Student: The target is a transglycosylase SLT domain-containing protein from Azospirillum.

Target sequence: MPAGLLASALLVAATPALADRAPKGIAAVPPQCLDMAAVEWQVPADALRLILAVEQGTPGACSANSNGTKDCGPGQINSIWFPVIAAGRVPPEVVQQALTFDPCYNIRVTAWILRREIDAVGWENFWTAVGNYHSRTPEFHARYLRRVIEAAKSLSSQPK

Starting nanobody, numbered sequentially along the chain: QWQLVESGGGLVQAGGSLRLSCTASGFIFSDYAMGWYRQTAGNEREWVAWIAPGDSTTYADSVKGRFTISRDNAKNTVYLQMNSLKPEDTAVYYCAAINLLLALNGQPPYWGQGTPVTVSS

Computed backbone of the complex, before any changes:
Amino acid sequence: MPAGLLASALLVAATPALADRAPKGIAAVPPQCLDMAAVEWQVPADALRLILAVEQGTPGACSANSNGTKDCGPGQINSIWFPVIAAGRVPPEVVQQALTFDPCYNIRVTAWILRREIDAVGWENFWTAVGNYHSRTPEFHARYLRRVIEAAKSLSSQPK
Amino acid sequence: QWQLVESGGGLVQAGGSLRLSCTASGFIFSDYAMGWYRQTAGNEREWVAWIAPGDSTTYADSVKGRFTISRDNAKNTVYLQMNSLKPEDTAVYYCAAINLLLALNGQPPYWGQGTPVTVSS
Repeated sequence: MPAGLLASALLVAATPALADRAPKGIAAVPPQCLDMAAVEWQVPADALRLILAVEQGTPGACSANSNGTKDCGPGQINSIWFPVIAAGRVPPEVVQQALTFDPCYNIRVTAWILRREIDAVGWENFWTAVGNYHSRTPEFHARYLRRVIEAAKSLSSQPK
Repeated sequence: QWQLVESGGGLVQAGGSLRLSCTASGFIFSDYAMGWYRQTAGNEREWVAWIAPGDSTTYADSVKGRFTISRDNAKNTVYLQMNSLKPEDTAVYYCAAINLLLALNGQPPYWGQGTPVTVSS
């Protein structure tokens, strides 16, 4: 009887340090949303995990870029996509808000972008498509892929 | 079949307030982003405000601080509270609905028929 009370109290006192920091990367997206996005857009779920692991984005936040664009939410989706997604149907700001605050919508759009890149270069050039998710500029593309390789090593050494 | 029915338009003096309502049917309201547009004679329809399924809001610069968009998912209704009205706010106001997930596959927005608002000086 007394041991059960202590265990319950300790579990309720979840550490404020975890609550002080918004979830990032893979932790920022519900796993079922990621798996559904991978099925929906026919992309590897592990590729989405790698993108999230490298991007380290957070729901509720955008990161400003020096060229006047911004990257929003867990997938760090660049603002060049906002008018493409909006397609004249809504203001691009509506897309930005959804991508910033809805992690399940964000990962579905991440998967949609990755599918478009795969379609552009073909499956035999899959890692080119992953690099293109971030940038087609050779320097940024190559740097991104090096970070993806490091993330893949880290993920394959971790228990599920 | 889906419907969007606006109400609450009318004549109001400058500085006054008005609340627009839009009641939706025929789709899962809580899955849709809801918005208000307005159109003056001889001009293109312009965006005023949007509210996402998760209740985050976005406003056009011309209405920030004066207008508030809100939603009541239990009543399938979106509202536009318009305060500190100016003659420039005179327009026909349109309700809009879009499912941002289905939009990735090309679904267009749903539109209401509009409710006129006149702000006299």

Tutor: All the structures and outcomes here are computed predictions, not measurements.

Student: Is binding preserved, improved or reduced following G106M in the nanobody?

Tutor: Predicted binding is reduced. In CDR3, the backbone of G106 hydrogen-bonds to R89 in a target loop. With methionine there is no reliable placement of the binder, perhaps because this spot needs glycine's small size or flexibility. The starting design remains the parent, the best so far on which each trial builds.

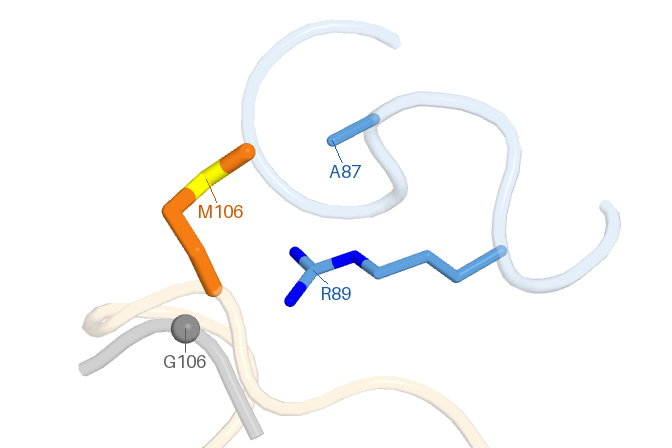
G106M beside target A87 and R89, with the old side chain gray, the new one orange and target residues blue. Throughout, dashed lines are the polar contacts of just the one model drawn; the description keeps to bonds found in a majority of the models.

Student: If we introduce S56I+L100R, should we expect the binder to improve?

Tutor: No, expect a large decline. S56 in CDR2 only grazes target Q97 and F101, while L100 in CDR3 rests against target Y105. The variant's pose is uncertain. A charged arginine may suit that nonpolar contact poorly, but the trial doesn't separate the two substitutions.

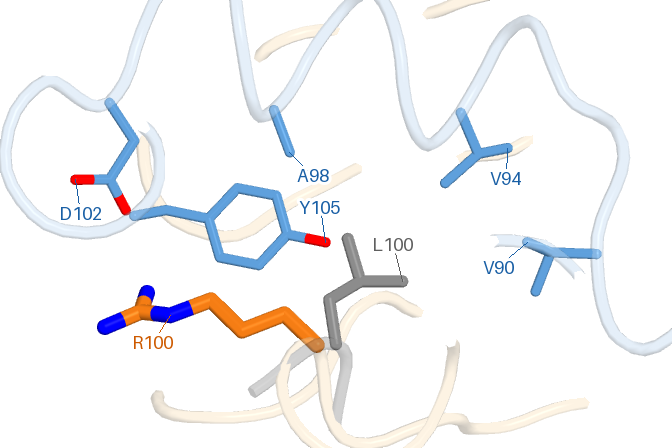
L100R laid onto the parent's pose, near target V90, V94 and Y105.

Student: Is W50F+P108Q+P109Y a favourable change?

Tutor: No, it is predicted to be unfavourable. W50 in CDR2 covers target V90, P91 and V94. In CDR3, P109 lies against target R89, and P108 brushes it. The new contacts can't be assigned with confidence. A smaller ring may cover less of the hydrophobic patch, and losing both prolines may loosen the loop.

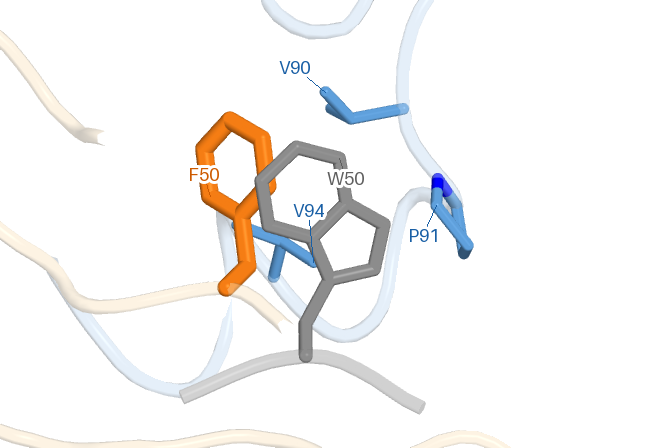
W50F with target V90, P91 and V94.

Student: Does T57A+I98V compromise recognition of the target?

Tutor: No, predicted recognition is about the same. CDR2 position 57 skims target Q97 either way. In CDR3, the shorter V98 keeps isoleucine's contact with target V90 but loses R89. Elsewhere, binder S56 settles against target Q97 while binder L104 loses target W41, so gains and losses may cancel. The parent stays.

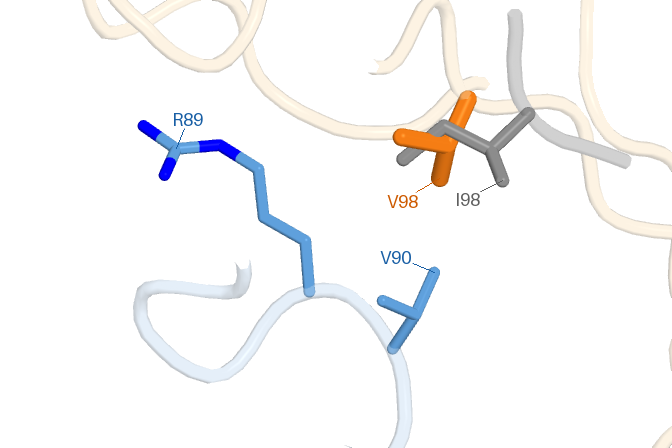
I98V with target R89 and V90.

Student: Can I order N105R without worrying about losing binding?

Tutor: Yes, binding is predicted to improve. N105 in CDR3 hardly reaches target W41. Arginine lies against that ring and hydrogen-bonds to the backbone of target E40, probably helped by its length and polar tip. This variant becomes the parent.

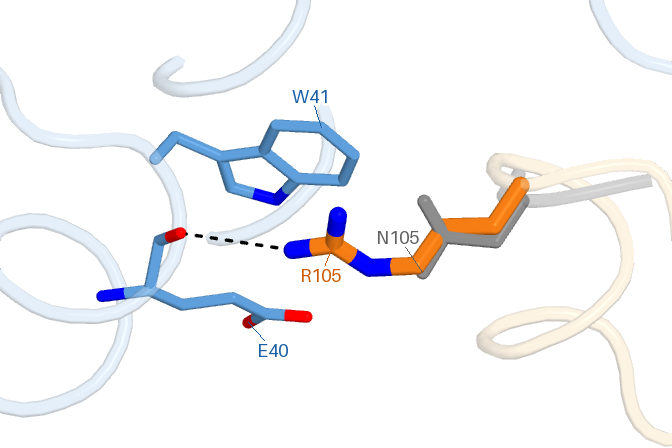
N105R with target E40 and W41.

Student: What happens to binding following D55G+T58I+I98V?

Tutor: It improves in the prediction. In CDR2, T58 contacts target E93, whereas the more hydrophobic isoleucine also reaches V94 and Q97 on the same helix. Binder V98 again keeps only target V90, and binder L100 gains target V90 and V94. Neither residue at CDR2 position 55 makes a steady contact. Broader nonpolar packing is a plausible reason, though no single substitution can take the credit. All three carry forward.

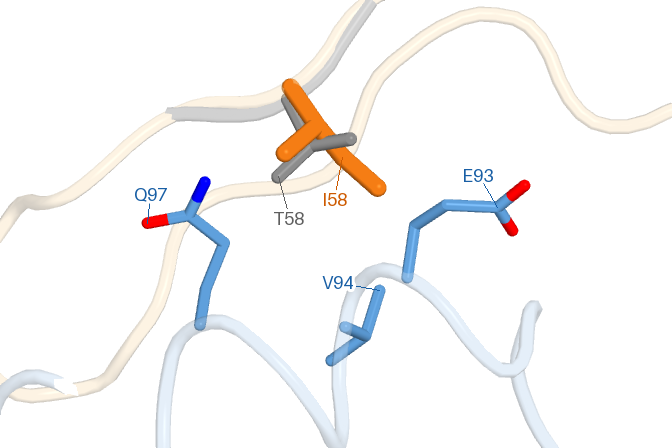
T58I with target E93, V94 and Q97.

Student: Should we expect an improvement from L100I?

Tutor: No, expect a steep decline. The parent's L100 spans target V90, V94 and Y105, but isoleucine retains only Y105. The side chains are equal in size, so branching nearer the backbone seems to put the two valines out of reach.

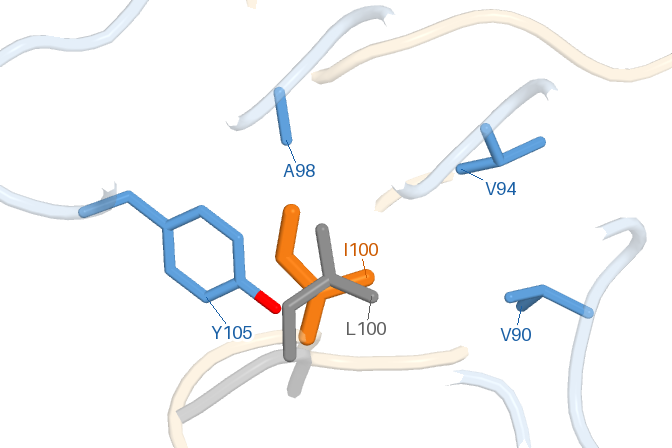
L100I with target V90, V94, A98 and Y105.

Student: Would L101P be favourable for binding?

Tutor: Yes, the prediction is favourable. Proline keeps this CDR3 position's contacts with target Y105 and R108, and binder R105 gains a salt bridge with target E40. Proline restricts the backbone, which may hold the loop in a shape suited to that pairing. P101 joins the parent.

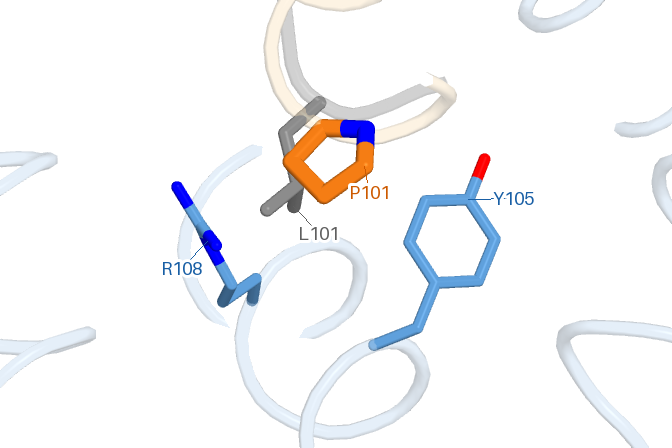
L101P with target Y105 and R108.

Student: Does G106Y compromise recognition?

Tutor: Yes, predicted recognition is severely compromised. Glycine's backbone bonds to target R89, but the tyrosine variant has no dependable pose. A bulky ring may crowd that close approach or distort the loop.

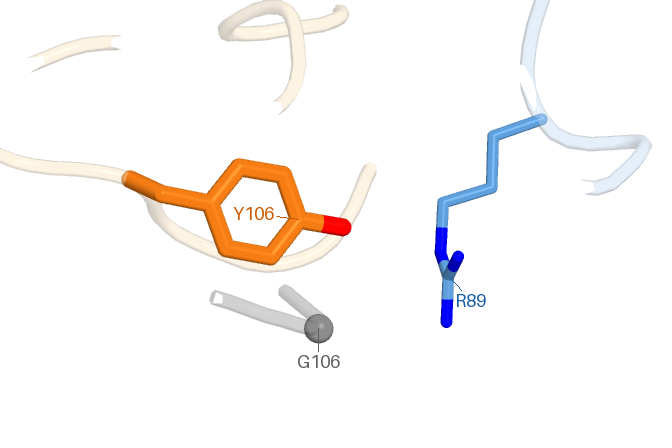
G106Y laid onto the parent's pose, beside target R89.

Student: Can I make L104I and expect to keep binding?

Tutor: No, binding is expected to drop sharply. L104 in CDR3 nestles among target W41, I85, V109 and W112. Isoleucine keeps the tryptophans but loses I85 and V109, suggesting that this hydrophobic pocket needs leucine's particular shape.

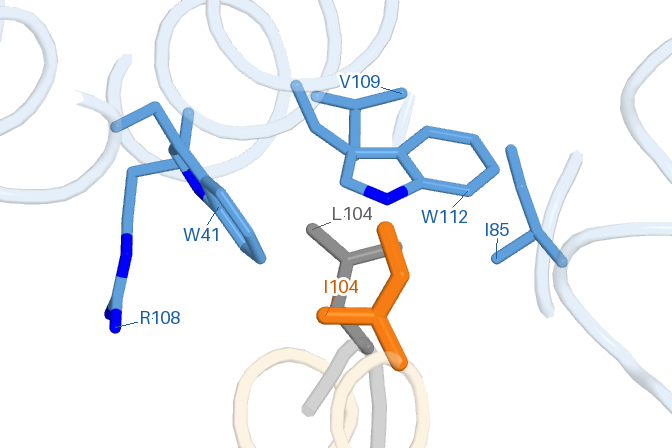
L104I among target W41, I85, V109 and W112.

Student: Is binding preserved, improved or reduced with S30R+P101L?

Tutor: Reduced, according to the prediction. Position 30 in CDR1 has no lasting target contact before or after, and L101 touches target Y105 and R108 as proline does. These contacts don't explain the decline, but it agrees with the earlier preference for P101.

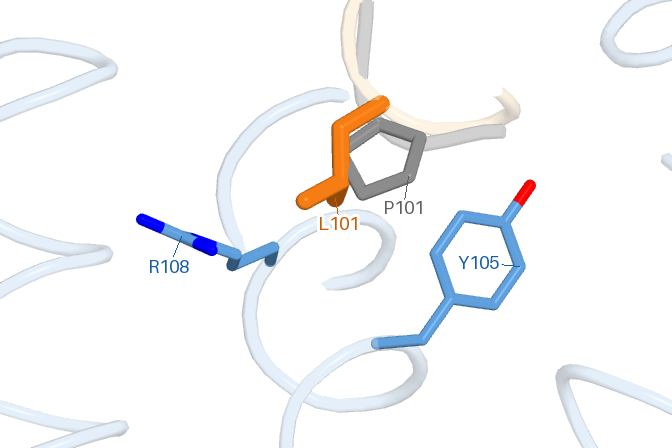
P101L with target Y105 and R108.

Student: If we introduce W50M+A103Q+G106Q, should the binder improve?

Tutor: No, expect it to fare far worse. The substitutions remove the broad ring over target V90, P91 and V94, enlarge a CDR3 alanine that grazes target R89, and replace the glycine bonded to that arginine. The resulting pose is unreliable, and any of the three could contribute.

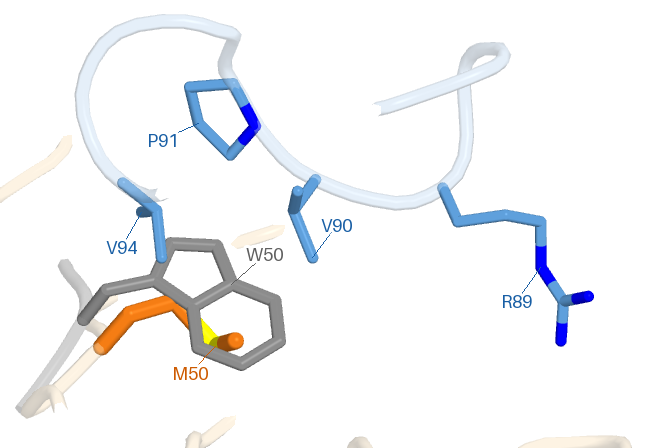
W50M with target R89, V90, P91 and V94.

Student: Is G106K a favourable substitution?

Tutor: No, it is computed to be unfavourable. The backbone hydrogen bond to target R89 gives way to a glancing contact. Like charges may repel, but uncharged methionine and tyrosine also do worse here, so losing glycine is the likelier common cause.

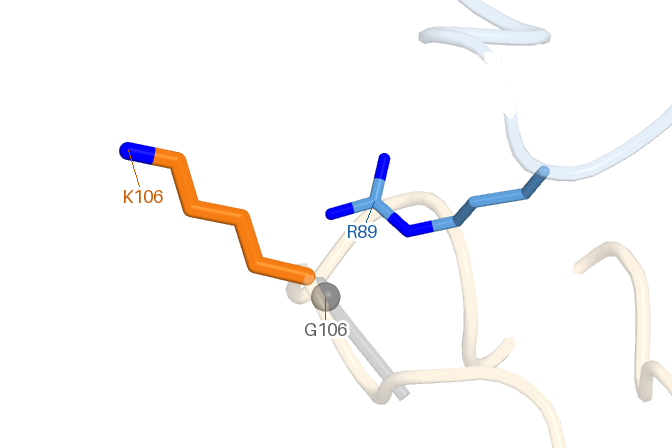
G106K with target R89.

Student: Does I58Y+G106L compromise recognition?

Tutor: Yes, greatly, in the prediction. In this parent, I58 sits against target E93 and V94, and G106 still bonds to target R89. The variant can't be placed with confidence. Losing glycine may be enough to explain the decline, so tyrosine's own effect is unknown.

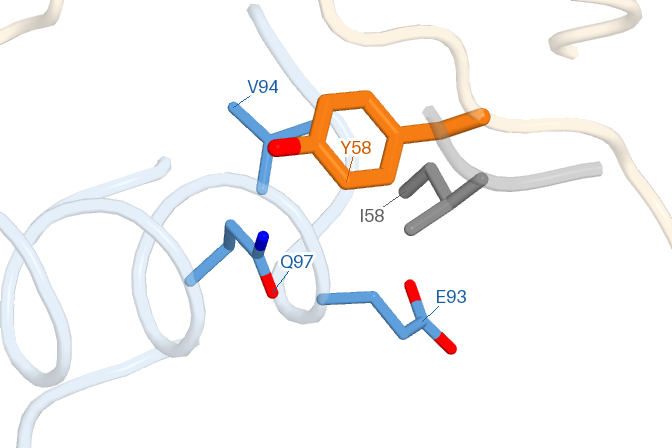
I58Y with target E93, V94 and Q97.

Student: Can I order L100P without losing binding?

Tutor: No, predicted binding falls steeply. Leucine bridges target V90, V94 and Y105, while the proline variant's contacts are uncertain. Proline probably lacks the reach and may bend the backbone unsuitably, even though it helps at the neighbouring position.

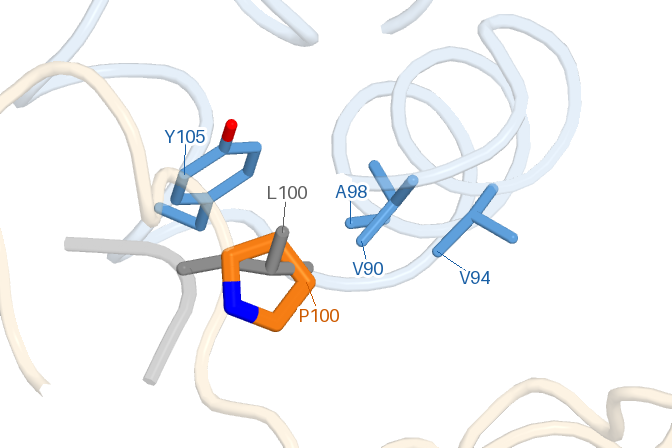
L100P with target V90, V94, A98 and Y105.

Student: How does binding fare following A52L+I58V?

Tutor: It is predicted to improve. A52 in CDR2 has no steady contact, whereas leucine reaches target Q97 and A98. Binder V58 keeps target E93 and trades V94 for Q97. The longer leucine may fill unused space beside this helix, though neither substitution is tested alone. Both enter the parent.

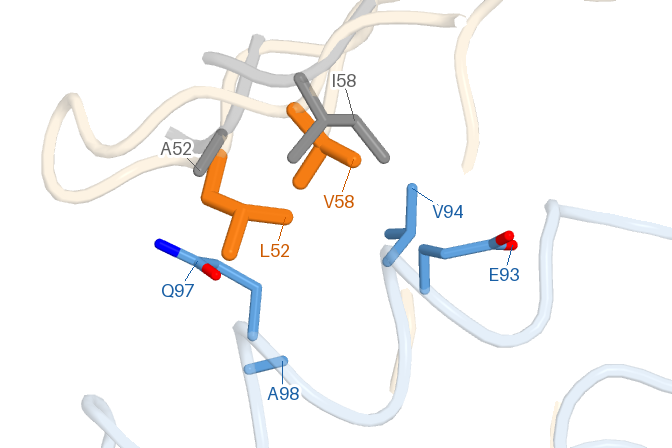
A52L+I58V with target E93, V94, Q97 and A98.

Student: Should we expect V58K+V98D+Q107M to improve the binder?

Tutor: No, expect a large decline. In the parent, V58 contacts target E93 and Q97, V98 contacts target V90, and the backbone of CDR3 residue Q107 hydrogen-bonds to target R89. No trustworthy pose emerges for the variant. Putting charges where valines pack may be costly, especially aspartate beside nonpolar V90, but the individual effects are unresolved.

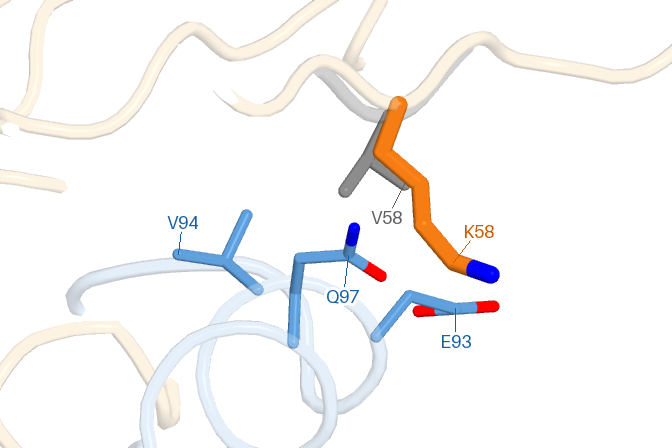
V58K laid onto the parent's pose, near target E93, V94 and Q97.

Student: Which design comes out best overall?

Tutor: The one carrying A52L+D55G+T58V+I98V+L101P+N105R relative to the start. It ranks far above the starting design, and its interface is predicted with confidence.

Its sequence is: QWQLVESGGGLVQAGGSLRLSCTASGFIFSDYAMGWYRQTAGNEREWVAWILPGGSTVYADSVKGRFTISRDNAKNTVYLQMNSLKPEDTAVYYCAAVNLPLALRGQPPYWGQGTPVTVSS

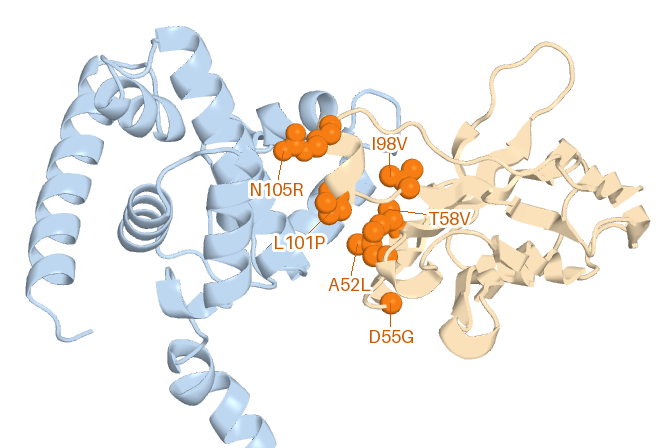
The whole final complex, with the target pale blue, the binder pale orange and side chains that differ from the start as orange spheres.

Student: What does this target want from a binder?

Tutor: The predictions favour closely fitted hydrophobic side chains, supported by a few polar bonds. The binder's framework W47, with W50, V98 and L100, covers the target's V90, P91 and V94 patch. Binder L52, S56 and V58 line the target helix at E93, Q97 and A98, and binder L104 sits among target W41, V109 and W112.

In CDR3, they also favour proline at 101 against target Y105 and R108, and arginine at 105 to reach target E40 and W41. Target R89 meets binder P109 and the loop's backbone, through G106 in earlier designs and Q107 in the final one.

They argue against replacing G106, or exchanging L100 or L104 even for isoleucine. Replacing W50 or putting charges at binder positions 58, 98 and 100 also looks risky, though that evidence comes only from combined substitutions.